# Editing a minibinder against a bacterial acetyltransferase

The target is bacterial [ribosomal protein bS18]-alanine N-acetyltransferase.

Target sequence: MASDVQIRLMDIPDIDGVLDVEHDSFPTPWTREAFYNEITKNQYAYYLVAVDGEKVIGYCGLWVIVDSSHITNIAVHSSMRREGIGEALLHGSMEMARMLGAERISLEVRVSNEPAQAMYRKFGFENGGIRKQYYTDNQEDALVMWVKL

Starting binder: MSEEEKKKIIEKVKKELEELKKNIPKSGKPGLYVIIVALILADEKGDDEQFDYFLQFYEEYKA

All structures and binding effects here are computed, not measured.

## 1. F to I at position 57

Computationally, the binder carrying F to I at position 57 binds worse than the starting sequence, which remains the working design. F57, in helix 3, rests against the target's W63, whereas the isoleucine version cannot be placed reliably. A shorter, branched side chain probably cannot replace the ring against tryptophan.

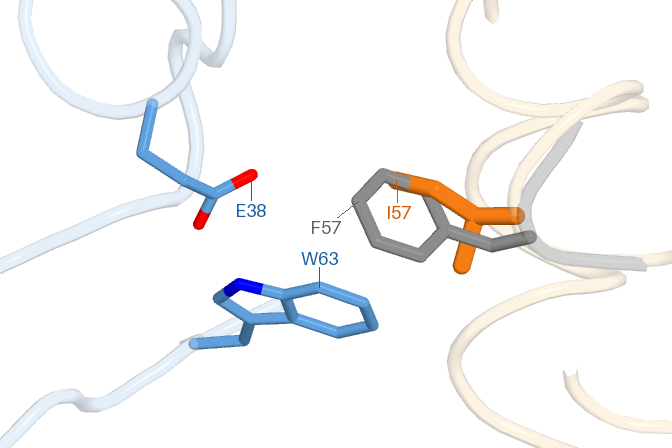
F to I at position 57 near target E38 and W63, with the old side chain gray, the new one orange and target residues blue. In every panel, a dashed line is a polar contact in that particular model; the description keeps to bonds found in a majority of the models.

## 2. P to L at position 25

For P to L at position 25, the predicted verdict is neutral, so proline stays. Either residue in this binder loop leans on the target's W146, suggesting that the contact does not need proline's ring.

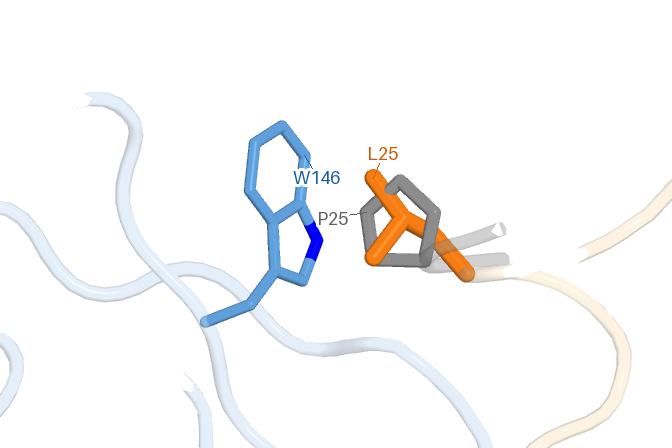
P to L at position 25, beside target W146.

## 3. V to M at position 37

V to M at position 37 is expected to leave binding about the same, and is not kept. This helix 2 side chain shifts from the target's I65 to V66, while the binder's V34 picks up I65. It looks like an even trade of hydrophobic contacts.

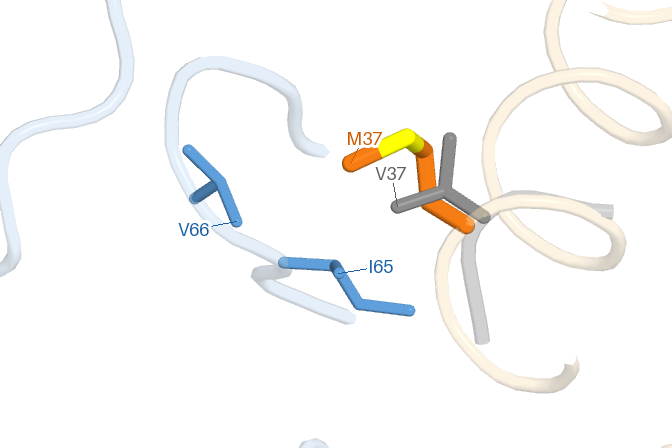
V to M at position 37, with target I65 and V66.

## 4. Y to T at position 53

With Y to T at position 53, modelled binding is far worse than for the working design. Y53, in helix 3, lies against the target's N37, E38, K41 and N42, hydrogen bonding to both the backbone and side chain of E38. Threonine gives no dependable binding arrangement. It retains a hydroxyl, but presumably lacks the reach to use it here.

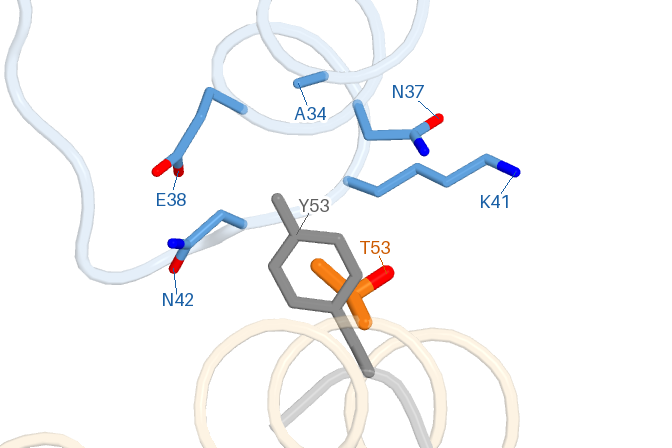
Y to T at position 53, among target N37, E38, K41 and N42.

## 5. Y to I at position 53

Looking at Y to I at position 53, the computed verdict is strongly unfavorable. The binder's placement again becomes uncertain. Isoleucine offers hydrophobic bulk, but has neither the flat ring nor the hydroxyl that seem to suit the polar patch around the target's E38.

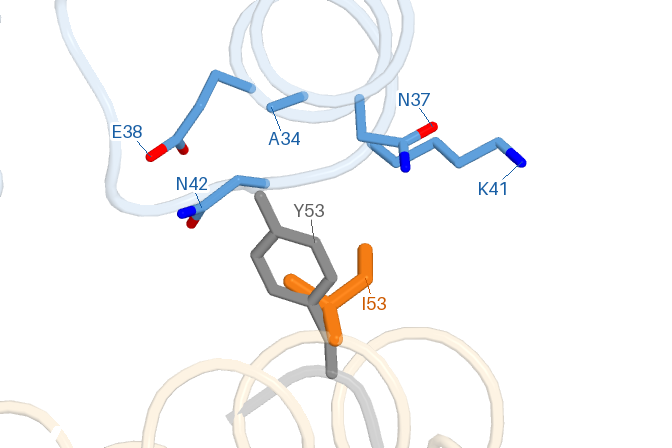
Y to I at position 53, among target N37, E38, K41 and N42.

## 6. P to I at position 25 and Y to N at position 53

Together, P to I at position 25 and Y to N at position 53 make predicted binding far worse. There is no trustworthy complex to show what becomes of the contacts with the target's W146 and E38 patch. Earlier designs cast suspicion on the short asparagine, but the edits are not tested separately.

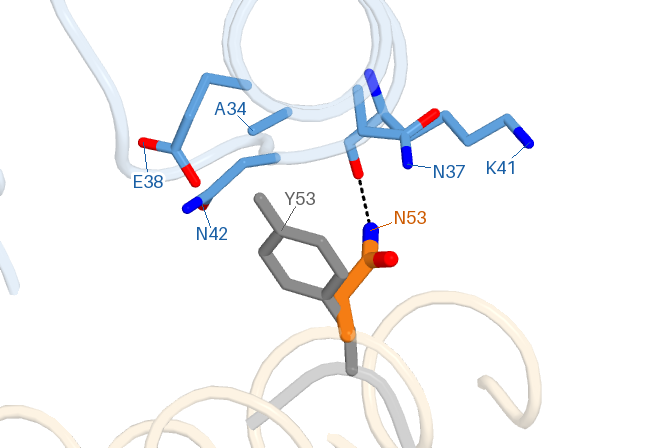
Y to N at position 53, among target N37, E38, K41 and N42.

## 7. P to A at position 30 and Y to R at position 53

The binder carrying P to A at position 30 and Y to R at position 53 is predicted to bind far worse, so the starting sequence is still the working design. P30, in helix 2, normally meets the target's S106 and V144, but the edited binder finds no convincing fit. Arginine could in principle pair with the target's E38, yet nothing here supports that. Either edit may contribute to the loss.

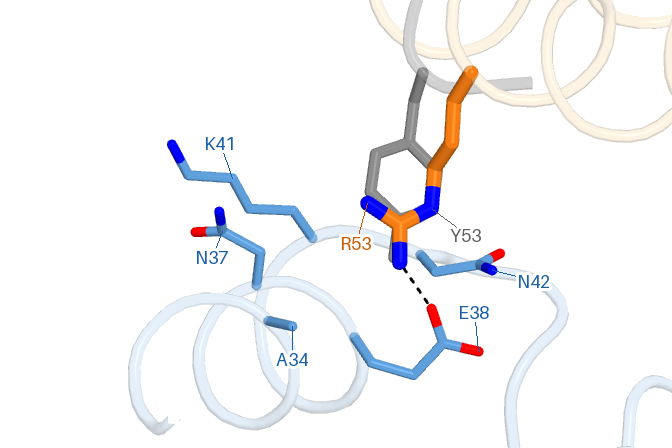
Y to R at position 53, among target N37, E38, K41 and N42.

## 8. G to R at position 31

For G to R at position 31, the modelled verdict is strongly favorable, and this becomes the working design. Glycine in helix 2 only grazes the target's H70 and E108. Arginine lies against both and reaches Y134, forming a salt bridge with E108 and a hydrogen bond to Y134. Filling this space apparently outweighs the like charge of the target's nearby R131. Replacing glycine may also steady the helix.

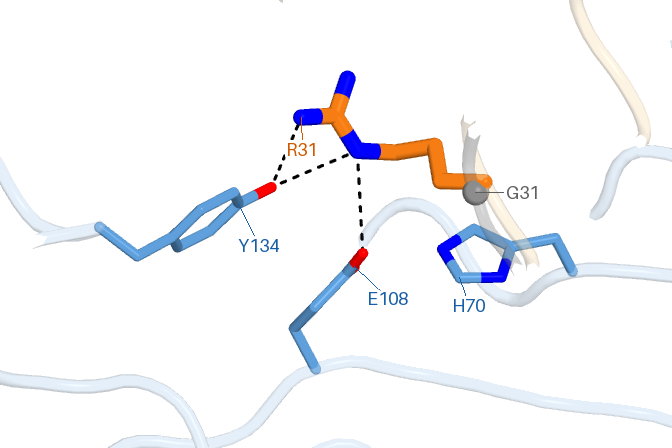
G to R at position 31, with target H70, E108 and Y134.

## 9. R to G at position 31 and V to D at position 34

R to G at position 31 plus V to D at position 34 makes computed binding far worse, and both are dropped. The arginine's contacts disappear, and D34 swaps valine's packing against the target's W63 and S68 for a hydrogen bond to S68. Elsewhere, binder G28 loses its backbone hydrogen bond to target G128, and binder F54 leaves target I65. Reverting position 31 could explain the drop alone, so aspartate's own cost is unknown.

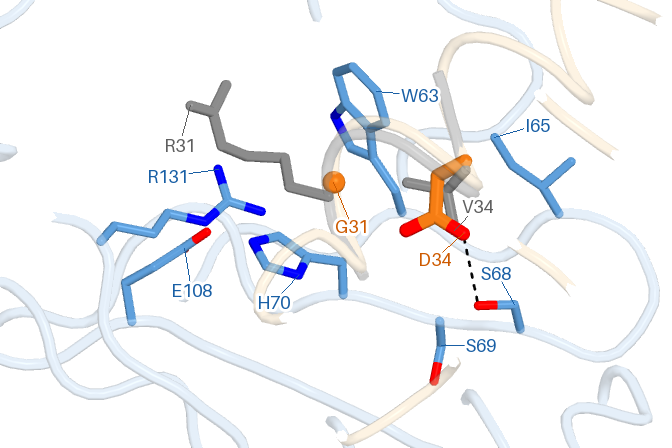
R to G at position 31 and V to D at position 34, near target W63, S68, H70 and E108.

## 10. K to R at position 26 and I to L at position 35

Computationally, the binder with K to R at position 26 and I to L at position 35 binds worse than the working design, so neither stays. Loop position 26 only brushes the target's G128 either way. L35, in helix 2, makes fuller contact with target W63, but the binder's V34 and F54 lose target S68 and I65, respectively. A local gain may be disturbing its neighbors, though neither edit is isolated.

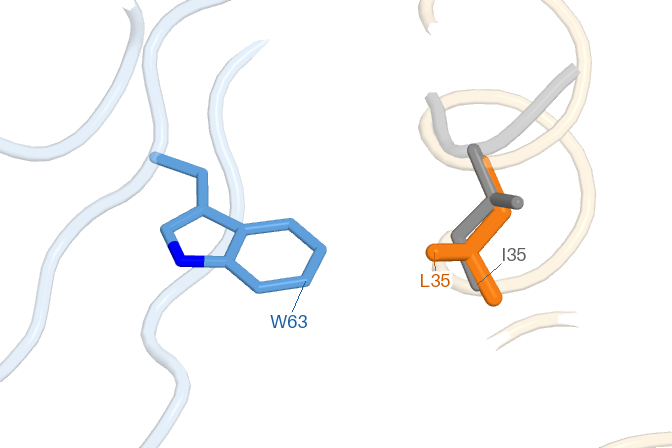
I to L at position 35, beside target W63.

## 11. D to N at position 47

The predicted verdict on D to N at position 47 is neutral, and aspartate stays. Both residues in this binder loop make only glancing contact with the target's Q43, so the charge seems to matter little.

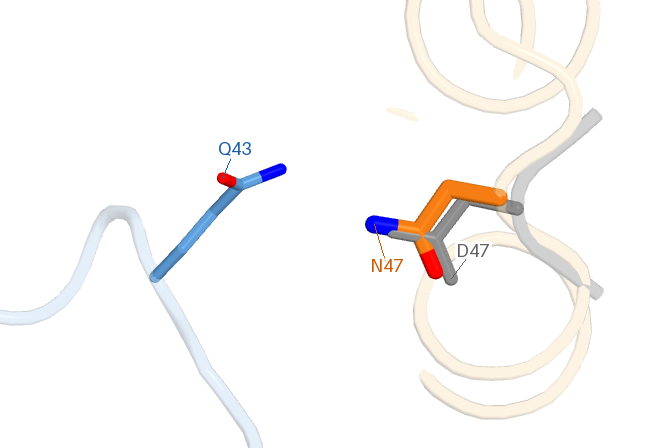
D to N at position 47, beside target Q43.

## 12. R to L at position 31

R to L at position 31 improves predicted binding and enters the working design. Leucine gives up the target's E108 and Y134, keeps H70 and adds W63, while binder V34 loses target S68. Hydrophobic packing against these rings, perhaps with relief from repulsion by target R131, seems worth more than the salt bridge.

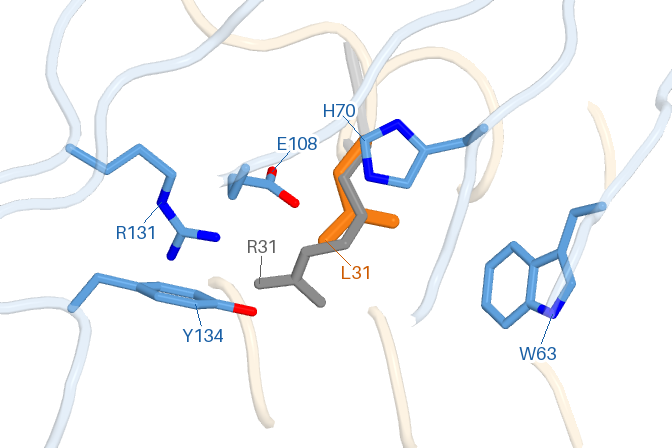
R to L at position 31, with target W63, H70, E108, R131 and Y134.

## 13. P to E at position 25

With P to E at position 25, modelled binding is comparable to the working design's, so the edit is set aside. Glutamate keeps the contact with target W146 and adds a salt bridge to R104. The cost of stripping water from the charges may cancel that attraction.

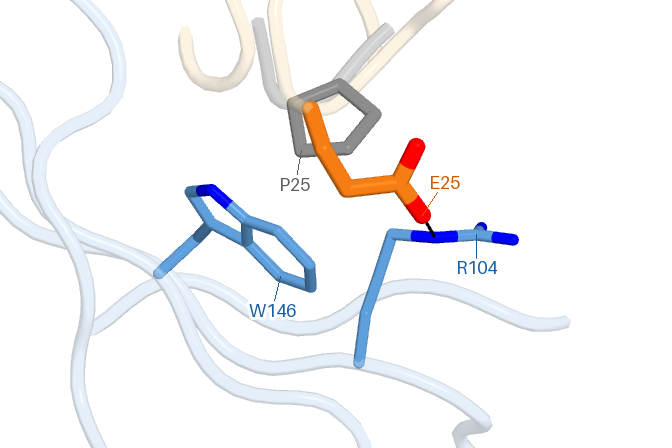
P to E at position 25, with target R104 and W146.

## 14. Y to Q at position 61

Looking at Y to Q at position 61, the computed verdict is neutral, and tyrosine remains. Late in helix 3, packing against the target's R131 gives way to a hydrogen bond with it, and binder V34 gains target I65. The arrangements appear roughly equivalent.

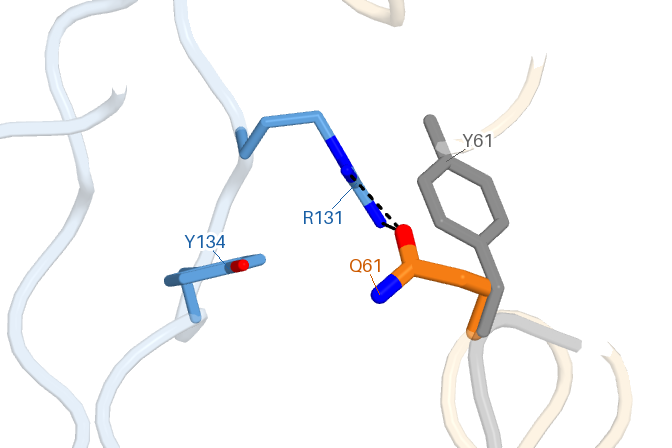
Y to Q at position 61, with target R131 and Y134.

## 15. A to F at position 38

A to F at position 38 is expected to weaken binding greatly, and is discarded. A38, in helix 2, tucks against the target's Y44, while phenylalanine leaves the complex poorly defined. There is probably room for a methyl group here but not a ring.

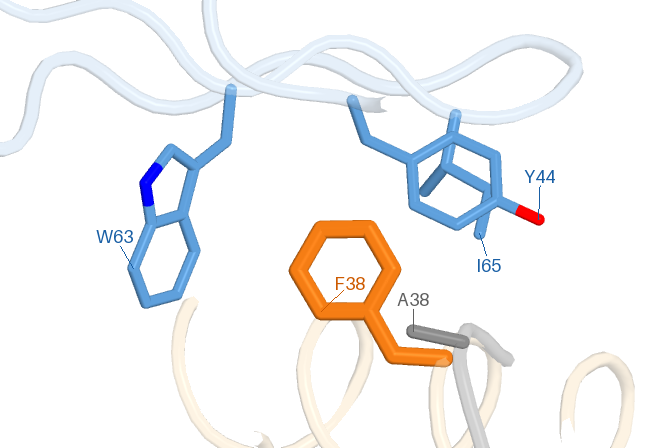
A to F at position 38, near target Y44, W63 and I65.

## 16. D to T at position 47

The binder carrying D to T at position 47 is predicted to bind far worse than the working design, which stands. Threonine loses even the faint contact with target Q43. Binder Q50 lets go of target Q43 and the K41 backbone, and binder G28 loses its bond to target G128. New contacts from the binder's Y61 and A63 to the target's Y134 and R131, respectively, do not compensate. Since asparagine is tolerated, threonine's branching next to the backbone may reshape the loop and shift the binder.

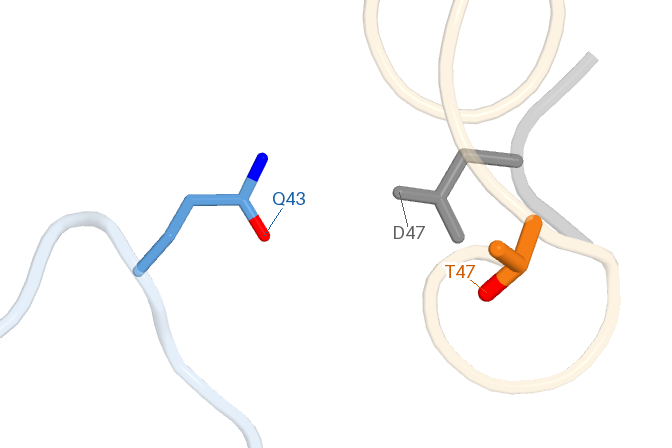
D to T at position 47, beside target Q43.

## 17. Y to W at position 33

For Y to W at position 33, the modelled verdict is unfavorable, so tyrosine stays. In helix 2, tyrosine sits against the target's S68, whereas tryptophan hydrogen bonds to it. These contacts do not explain the loss.

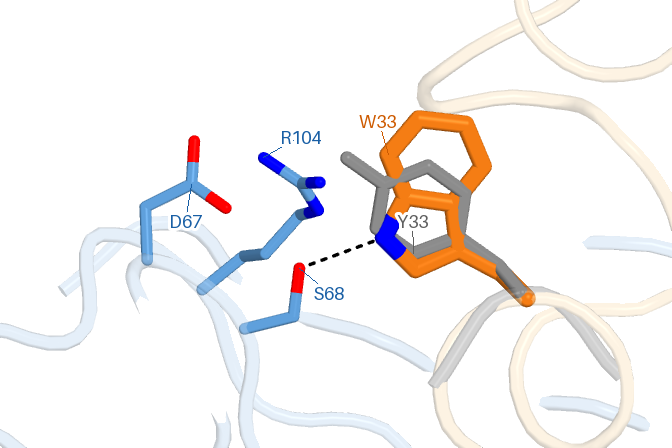
Y to W at position 33, with target D67, S68 and R104.

## 18. P to E at position 25 and P to F at position 30

P to E at position 25 with P to F at position 30 improves predicted binding, and both are kept. E25 still meets the target's W146, without a salt bridge this time. F30 retains target S106 and V144 and extends to R104 and W146, while binder V34 regains target S68. Because the glutamate alone is neutral in design 13, the broader ring probably supplies the gain, although the edits could cooperate.

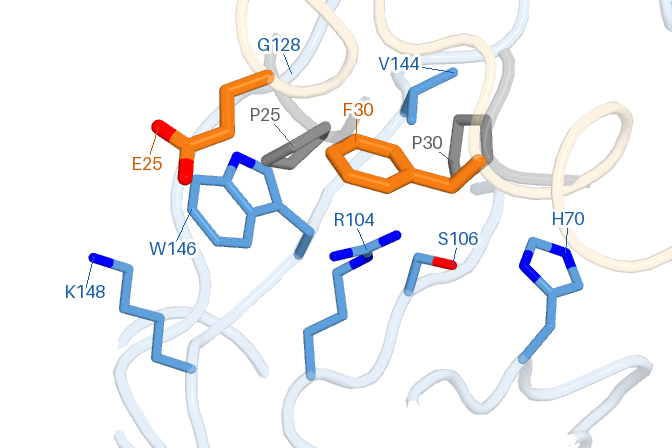
P to E at position 25 and P to F at position 30, with target R104, S106, V144 and W146.

## What this target wants from a binder

The best design carries E25, F30 and L31, and is predicted to bind far better than the start, with a confidently modelled interface.

Final binder: MSEEEKKKIIEKVKKELEELKKNIEKSGKFLLYVIIVALILADEKGDDEQFDYFLQFYEEYKA

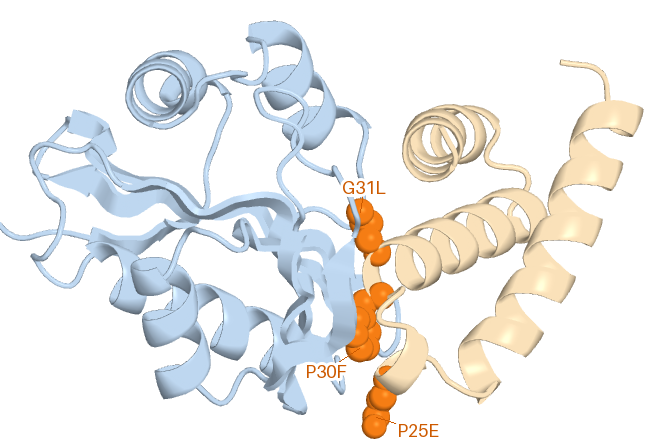
The final complex, with the target pale blue, the binder pale orange and side chains that differ from the start as orange spheres.

The predictions favor hydrophobic side chains where helix 2 meets the target's strands: phenylalanine at binder position 30 near V144 and W146, and leucine at 31 against W63 and H70, ahead of arginine and well ahead of glycine. They also favor keeping the binder's Y53 at target E38, F57 at target W63, Y33 at target S68 and the small A38 at target Y44. The binder's V34, V37 and F54 complete the packing around target W63 and I65, flanked by hydrogen bonds from binder G28 and Q50 to the target's backbone.

Binder positions 25, 37 and 61 tolerate the alternatives tried, and position 47 accepts aspartate or asparagine. The predictions argue against replacing Y53, or placing isoleucine at 57, tryptophan at 33, a bulky ring at 38 or threonine at 47. An added salt bridge or hydrogen bond does not by itself ensure better predicted binding.